Engineer: The target is the bacterial RQC P-site tRNA stabilizing factor: MRLDLFLKISRLVKRRAVARTLCDAGKVLVNGQSARPARAVRPGDRLTLQFPSRSIELEVLAIPAAARKPGAGEEPYRITQEKQISGESDL

The starting design is an 86-residue minibinder: PSAKEVLEEIIKNMKKVLAGSPDFQFYINQLKNGLEYKDVNALKEAKEDIMYELEDYAKTKKEKKIAKKIKKLFKKLIKKVEKMNQ

Modelled complex:
Amino acid sequence: MRLDLFLKISRLVKRRAVARTLCDAGKVLVNGQSARPARAVRPGDRLTLQFPSRSIELEVLAIPAAARKPGAGEEPYRITQEKQISGESDL
Amino acid sequence: PSAKEVLEEIIKNMKKVLAGSPDFQFYINQLKNGLEYKDVNALKEAKEDIMYELEDYAKTKKEKKIAKKIKKLFKKLIKKVEKMNQ
Repeated sequence: MRLDLFLKISRLVKRRAVARTLCDAGKVLVNGQSARPARAVRPGDRLTLQFPSRSIELEVLAIPAAARKPGAGEEPYRITQEKQISGESDL
Repeated sequence: PSAKEVLEEIIKNMKKVLAGSPDFQFYINQLKNGLEYKDVNALKEAKEDIMYELEDYAKTKKEKKIAKKIKKLFKKLIKKVEKMNQ
């Protein structure tokens, strides 16, 4: 599954265009390397998401076979670390 | 044509441009499920994601024309499913 689709389907971002913008800005790392939106994501990959107000590290647990509904069971990832970045709430 | 026939025409045309996409089968599953459950919002989301990837994969004039055809077919499919839900 493409990185940009995975981020949208997993509800880590709301829209696929937002995922592309983060990737293009170098704000999404796959296994420690900045990745393009088209990068294939697999179970066991480590993702780092650098949002304006926080940074999230996660492990990919599964590739969704279908679009997820809000609140539908376990997430396809496990958060391994989360850091807050004080003073910024927008971007 | 029926909603199923429109969906099958969409899939046929998608195959010409998106066969190399790692998510091609995921989109087919989204479309079939969206039609089976008459879920207009799921079909609209699938349309958005498919049209997004078509911009990346359609390189030739022929492929860009196919992408325009797919967009028209999606409008038809969604309209038919909306009528089923009335």

Where does it sit?

Analyst: On a site combining the target's basic Arg2, Lys8, Arg16 and Arg20 with its nonpolar Met1, Leu5, Ile9 and Pro64–Ala67 loop. Binder helices 2 and 3 face it. All structures and effects here are computed estimates, not measurements.

Engineer: Round 1 mutates the binder with K32E/E45D/E53D/K71D. On helix 3, Glu45 grazes target Lys8, while Glu53 touches target Arg2 and salt-bridges Arg16. Neither mutated lysine has a steady contact. What happens?

Analyst: The modelled interaction gets stronger, and all four mutations carry forward into the best design so far, the baseline for each new round. Asp45 forms a salt bridge with target Lys8, and Asp53 keeps the one with Arg16. Shorter acids may fit better, though no mutation is isolated.

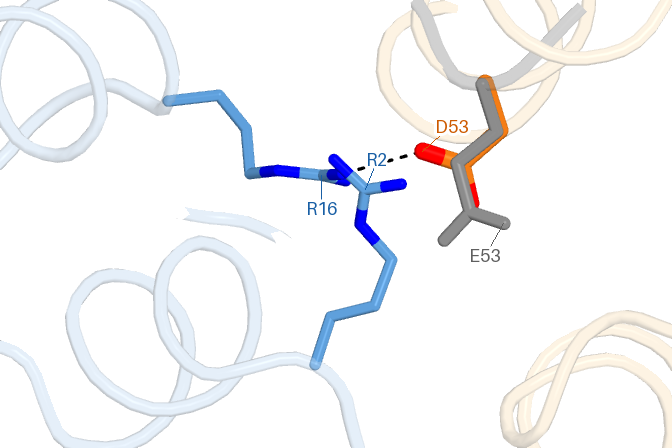
E53D by target Arg2 and Arg16, with the old side chain gray, the new orange and target residues blue. These views use one predicted model apiece and draw its polar contacts as dashes; the discussion ignores those that don't recur across predictions.

Engineer: Round 2 is K80A, at a helix 4 position off the interface.

Analyst: The predicted effect is neutral, so Lys80 stays. Alanine makes no steady contact either.

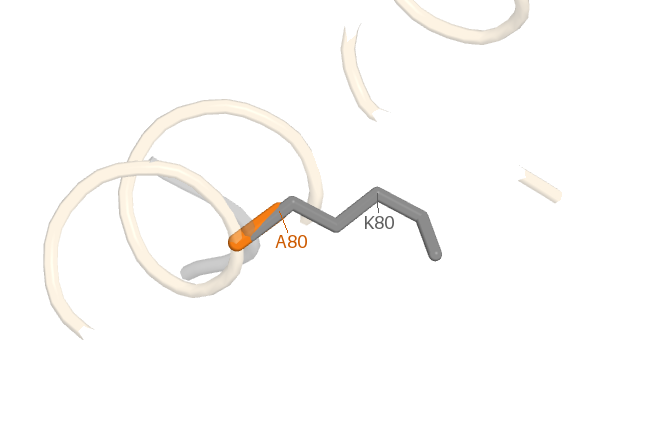
K80A, with no target residue nearby.

Engineer: And D53H, replacing the acid paired with target Arg16?

Analyst: It is strongly disfavored by the calculation. His53 only brushes target Arg2 and Arg16, and binder Asp49 also loses its Arg16 bridge. This spot probably needs negative charge.

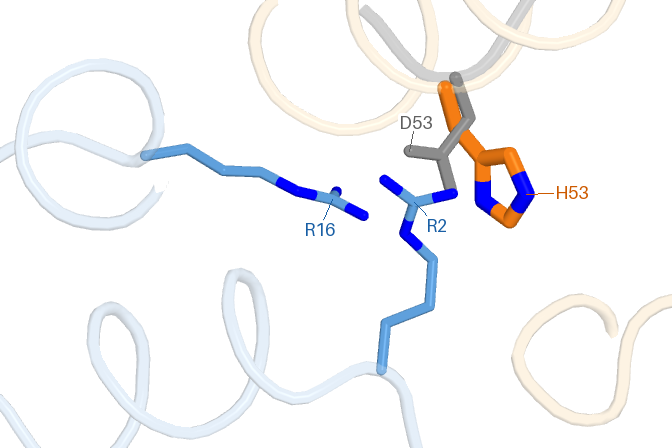
D53H by target Arg2 and Arg16.

Engineer: Round 4 is F26N/Y27E/D45R/E48L. On helix 2, Phe26 covers the target's nonpolar patch, and Tyr27 touches target Leu5 and hydrogen-bonds to Arg16. On helix 3, Asp45 and Glu48 pair with target Lys8, Glu48 also with Arg15.

Analyst: This is predicted to impair binding greatly. No reliable pose emerges, but losing hydrophobic packing and placing arginine near lysine could both contribute.

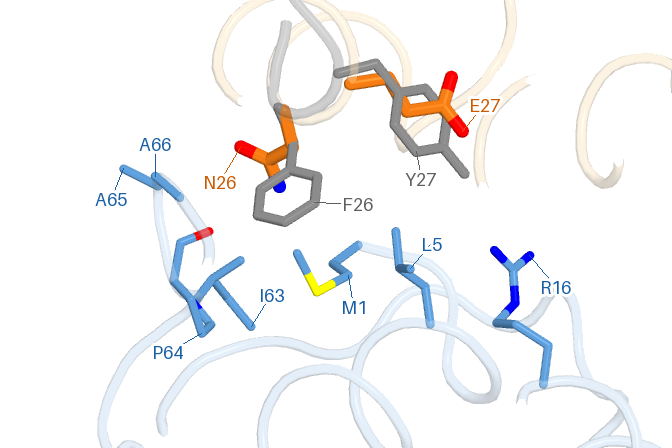
F26N/Y27E laid onto the earlier pose, near target Met1, Leu5, Arg16 and Ala65.

Engineer: What about L7A/N33V? Leu7 on helix 1 has no steady target contact, and Asn33 on helix 2 grazes target Ala66.

Analyst: The predicted effect is negative. Val33 loses that touch, while Asp49 gains a backbone hydrogen bond to target Arg16. The contacts don't really explain the decline.

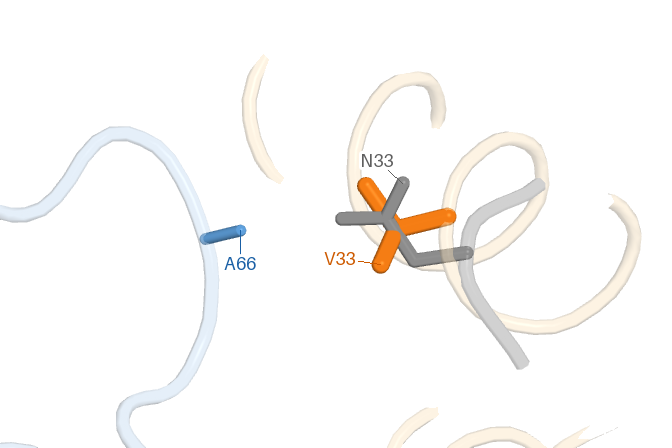
N33V near target Ala66.

Engineer: Round 6 puts D49S/Y52L/D53S/Y57F on helix 3. Both aspartates bridge to target Arg16, Asp49 also to Lys8. Tyr52 rests on target Arg16, and Tyr57 hydrogen-bonds to target Arg2.

Analyst: The modelled interaction gets much weaker, and the binder's placement becomes uncertain. Removing these acids and tyrosines together probably leaves the basic patch short of partners.

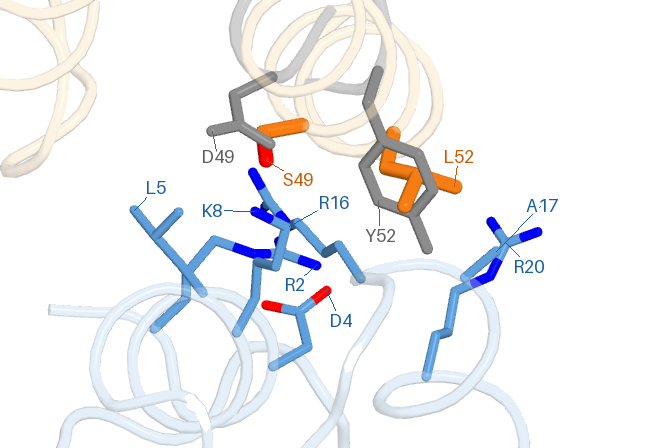
D49S/Y52L near target Lys8, Arg16 and Arg20.

Engineer: How does F26Q fare alone? The ring lies against target Met1, Leu5, Ile9 and Pro64 through Ala66.

Analyst: It is expected to hurt badly. Gln26 hydrogen-bonds to the backbone of target Pro64 and touches Ala66, but loses the other packing, and binder Asp45 loses its salt bridge. A polar bond apparently cannot replace a buried ring.

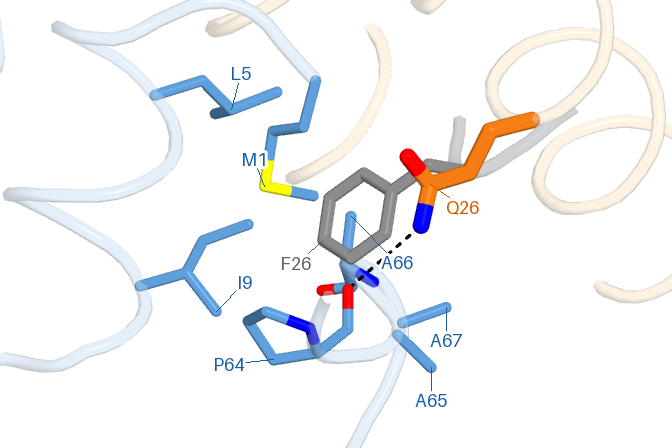
F26Q among target Met1, Leu5, Ile9 and Pro64–Ala67.

Engineer: Round 8 is D23L/F26W/Y52F/Y57N. Asp23 on helix 2 touches target Met1 and Leu5 and hydrogen-bonds to Arg2's backbone. Phe26 fills the nonpolar patch, and the tyrosines meet target Arg16 and Arg2.

Analyst: The calculation heavily disfavors it and gives no dependable pose. Tryptophan may be too bulky, or lost hydrogen bonds may matter; the causes can't be separated.

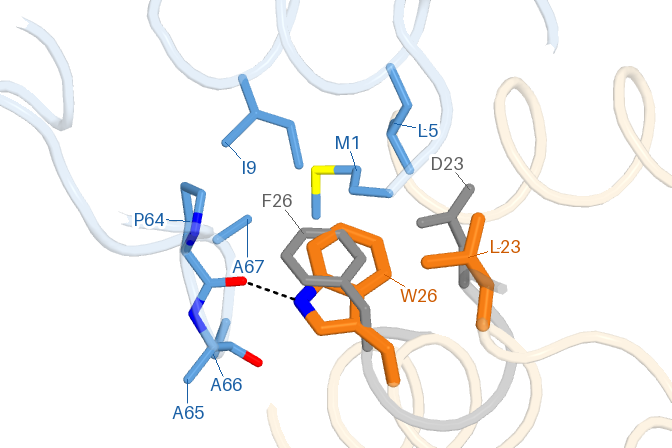
F26W/D23L near target Met1, Leu5, Ile9 and Pro64–Ala67.

Engineer: K62E reverses a helix 4 charge that has no steady target partner. Any effect?

Analyst: The modelled interaction is essentially unchanged, and Lys62 stays. Glutamate finds no partner either.

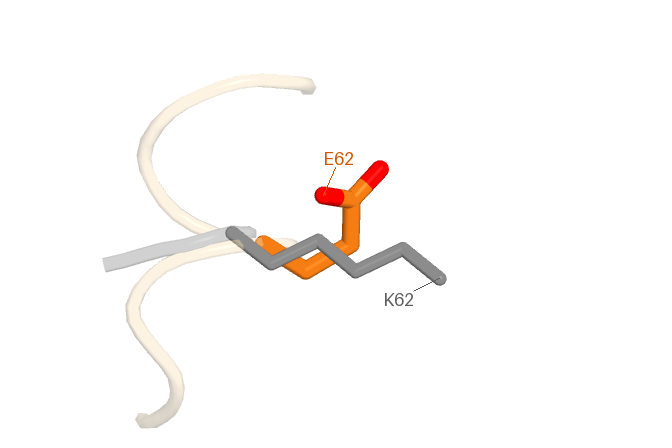
K62E, with no target residue in range.

Engineer: Round 10, A19G/D53H, changes a loop alanine off the interface and the aspartate bridging target Arg16.

Analyst: The predicted effect is strongly negative. His53 leans on target Arg2, but the salt bridges from binder positions 49 and 53 to target Arg16 vanish. Given round 3, histidine could account for this alone.

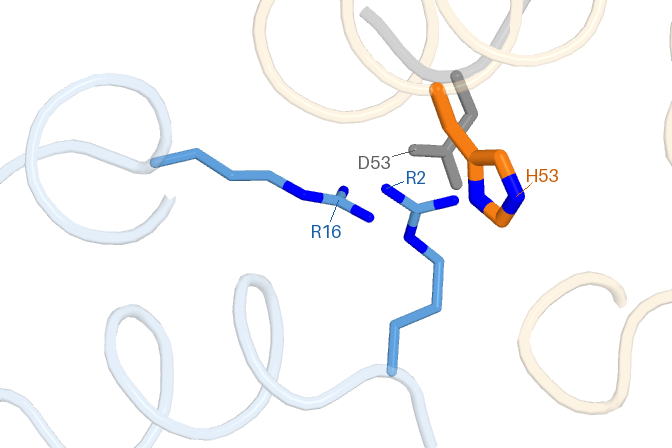
D53H beside target Arg2 and Arg16.

Engineer: And E48W/D49N? Glu48 pairs with target Lys8 and Arg15, and Asp49 with target Lys8 and Arg16.

Analyst: Predicted binding is severely impaired. Trp48 lies against target Arg16 and Asn49 hydrogen-bonds to it, but these neutral contacts seem poor substitutes for salt bridges.

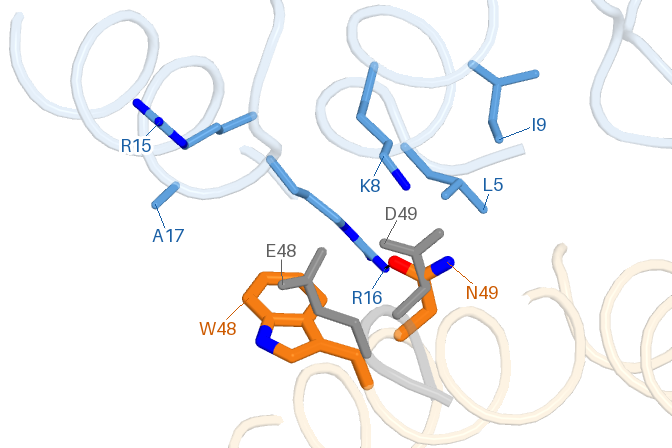
E48W/D49N near target Lys8, Arg15 and Arg16.

Engineer: Round 12 is F24E/Y37E, replacing helix 2 aromatics that lack steady target contacts.

Analyst: The pair is expected to help and joins the best design so far. Neither glutamate contacts the target steadily, though Asp49 gains a backbone hydrogen bond to target Arg16. Long-range attraction to the basic site is possible, but K62E shows that added negative charge isn't always enough.

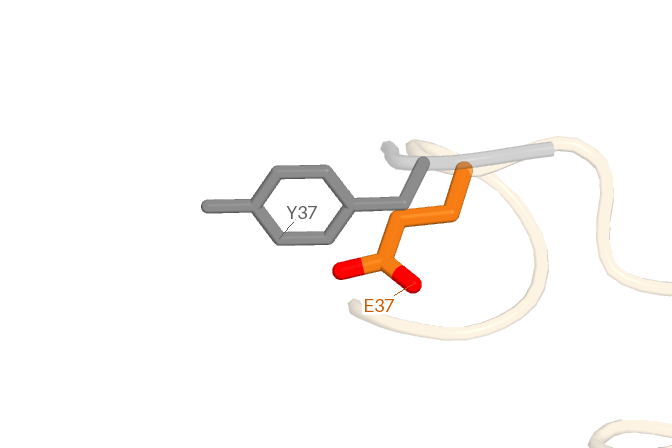
Y37E, with no target residue close by.

Engineer: What of D49N/D53E? Asp49 bridges to target Lys8 and Arg16, and Asp53 now to target Arg2 and Arg16.

Analyst: The modelled interaction gets weaker. Asn49 hydrogen-bonds to its partners without salt bridges, and Glu53 bridges only to target Arg16. Reduced charge pairing is the likely cost.

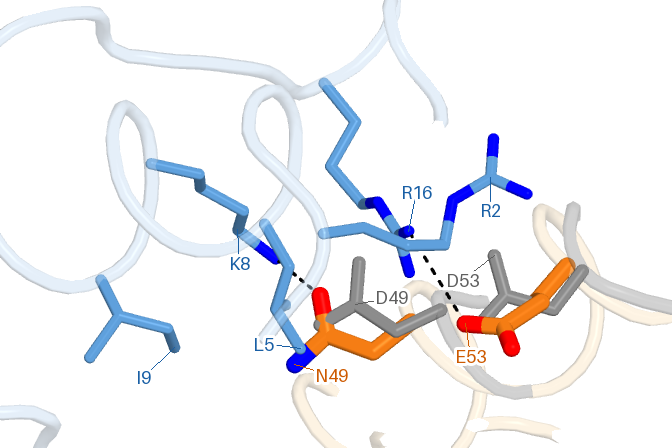
D49N/D53E near target Arg2, Lys8 and Arg16.

Engineer: Round 14, F26E/D53Q, replaces the ring on the nonpolar patch and the acid between target Arg2 and Arg16.

Analyst: It is expected to hurt greatly, and no trustworthy pose results. Charge on a greasy surface and a neutral amide between arginines are both plausible mismatches.

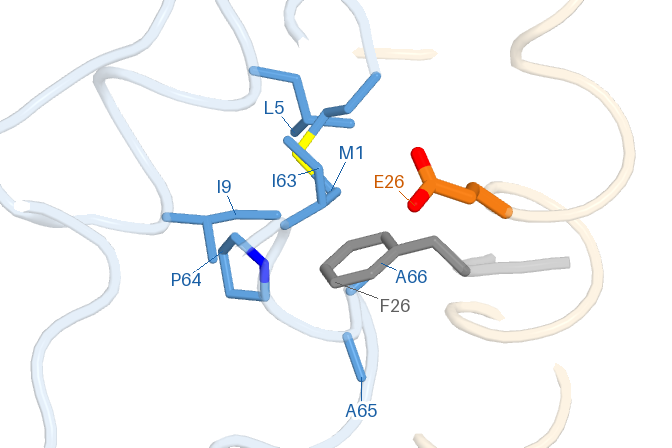
F26E near target Met1, Leu5, Ile9 and Ile63–Ala66.

Engineer: And Y52G? Tyr52 lies against target Arg16 and Arg20, hydrogen-bonding to the latter.

Analyst: The calculation disfavors it. Gly52 scarcely reaches target Arg20, and Asp49 loses its backbone bond to target Arg16. Lost packing probably matters, and glycine may also loosen the helix.

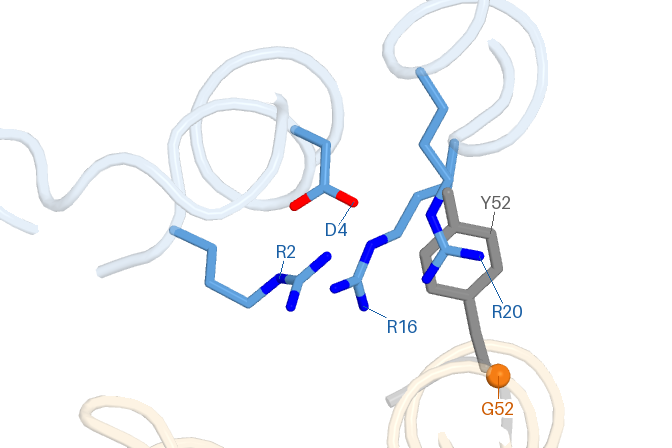
Y52G near target Arg2, Asp4, Arg16 and Arg20.

Engineer: Round 16 is Y27H. Tyr27 touches target Leu5 and hydrogen-bonds to Arg16.

Analyst: It is predicted to improve binding and is kept. His27 only skims those residues, while Asp23 gains packing on target Arg2 and Tyr52 on target Asp4. The smaller ring may let its neighbors settle closer.

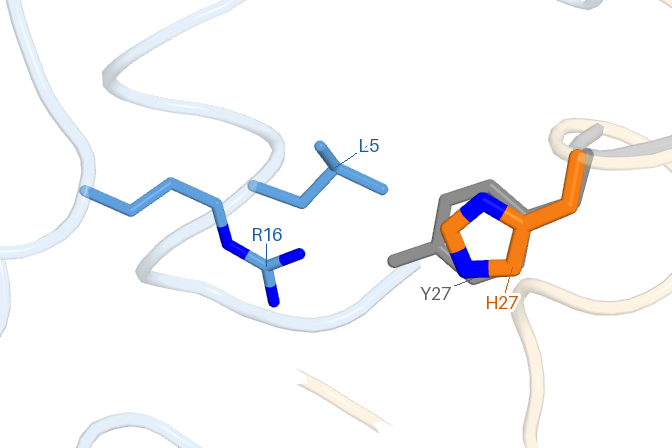
Y27H by target Leu5 and Arg16.

Engineer: Round 17 is D23M/F26R. Asp23 rests against target Met1, Arg2 and Leu5, hydrogen-bonding to Arg2's backbone. Phe26 sits among target Met1, Leu5, Ile9 and Ala65 through Ala67.

Analyst: The modelled interaction gets far weaker, with no pose reliable enough to read contacts from. Arginine probably suits the nonpolar patch poorly, and methionine is unlikely to keep aspartate's hydrogen bond, so either could contribute.

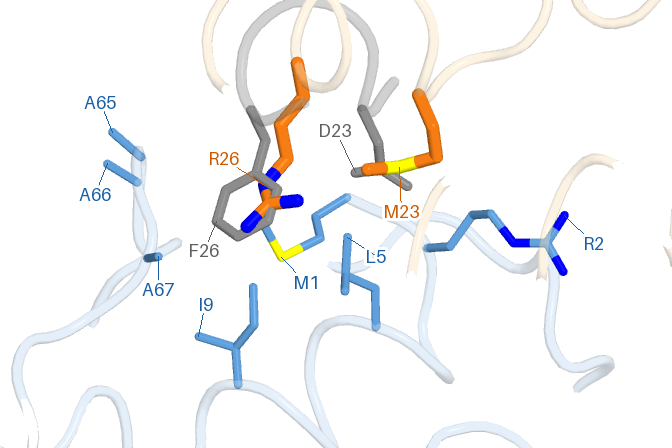
D23M/F26R near target Met1, Arg2, Leu5, Ile9 and Ala65–Ala67.

Engineer: What about N29D? Asn29 on helix 2 hydrogen-bonds to the backbone of target Ala65.

Analyst: The predicted effect is negative. Asp29 merely grazes target Ala65 and Ala66. Asparagine probably donates a hydrogen bond to a backbone carbonyl, which aspartate cannot do.

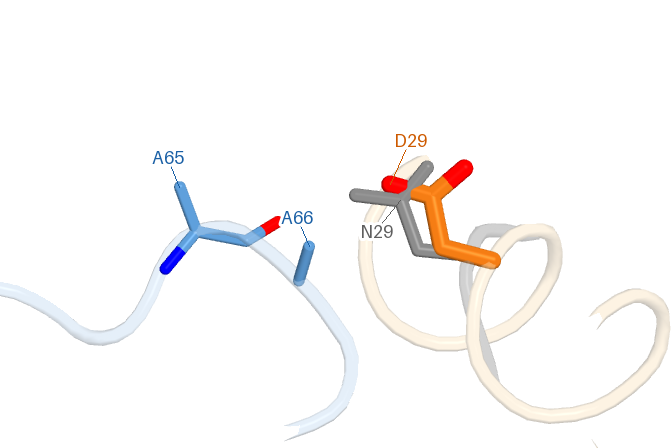
N29D near target Ala65 and Ala66.

Engineer: Which design comes out best overall?

Analyst: The one from round 16, carrying F24E/Y27H/K32E/Y37E/E45D/E53D/K71D. The calculation strongly favors it over the start and predicts its interface confidently. Its sequence is: PSAKEVLEEIIKNMKKVLAGSPDEQFHINQLENGLEEKDVNALKDAKEDIMYDLEDYAKTKKEKKIAKKIDKLFKKLIKKVEKMNQ

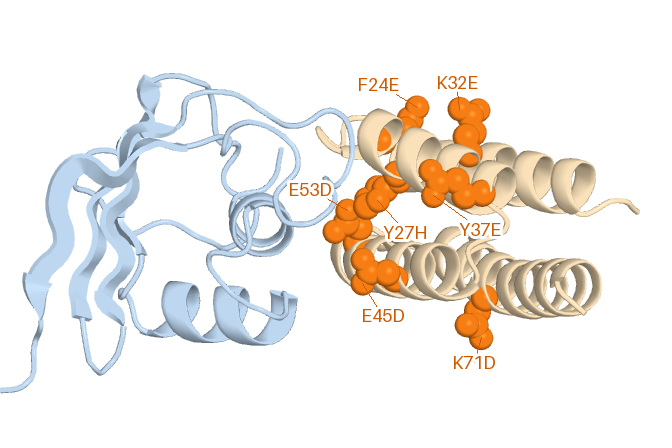
The final complex, with the target pale blue, the binder pale orange and side chains that differ from the start as orange spheres.

Engineer: So what does this target want from a binder?

Analyst: The predictions favor a hydrophobic anchor beside a row of acids. On binder helix 2, Phe26 covers target Met1, Leu5, Ile9 and the loop alanines. Every variant replacing it fares far worse, though only glutamine is tried alone. Nearby, Asp23 and Asn29 hydrogen-bond to the target's backbone, and histidine is preferred to tyrosine at 27.

On helix 3, the favored design has aspartates at 45, 49, 53 and 56, which between them pair with target Lys8, Arg16, Arg2 and Arg20, although position 56 is never varied. Tyr52 and Tyr57 add packing and hydrogen bonds against the arginines. Some acids away from the interface are also favored, but only in groups and for unclear reasons.

The predictions argue against polar or charged side chains at binder position 26, an acid at 29, glycine at 52, and giving up the negative charge at 49 or 53.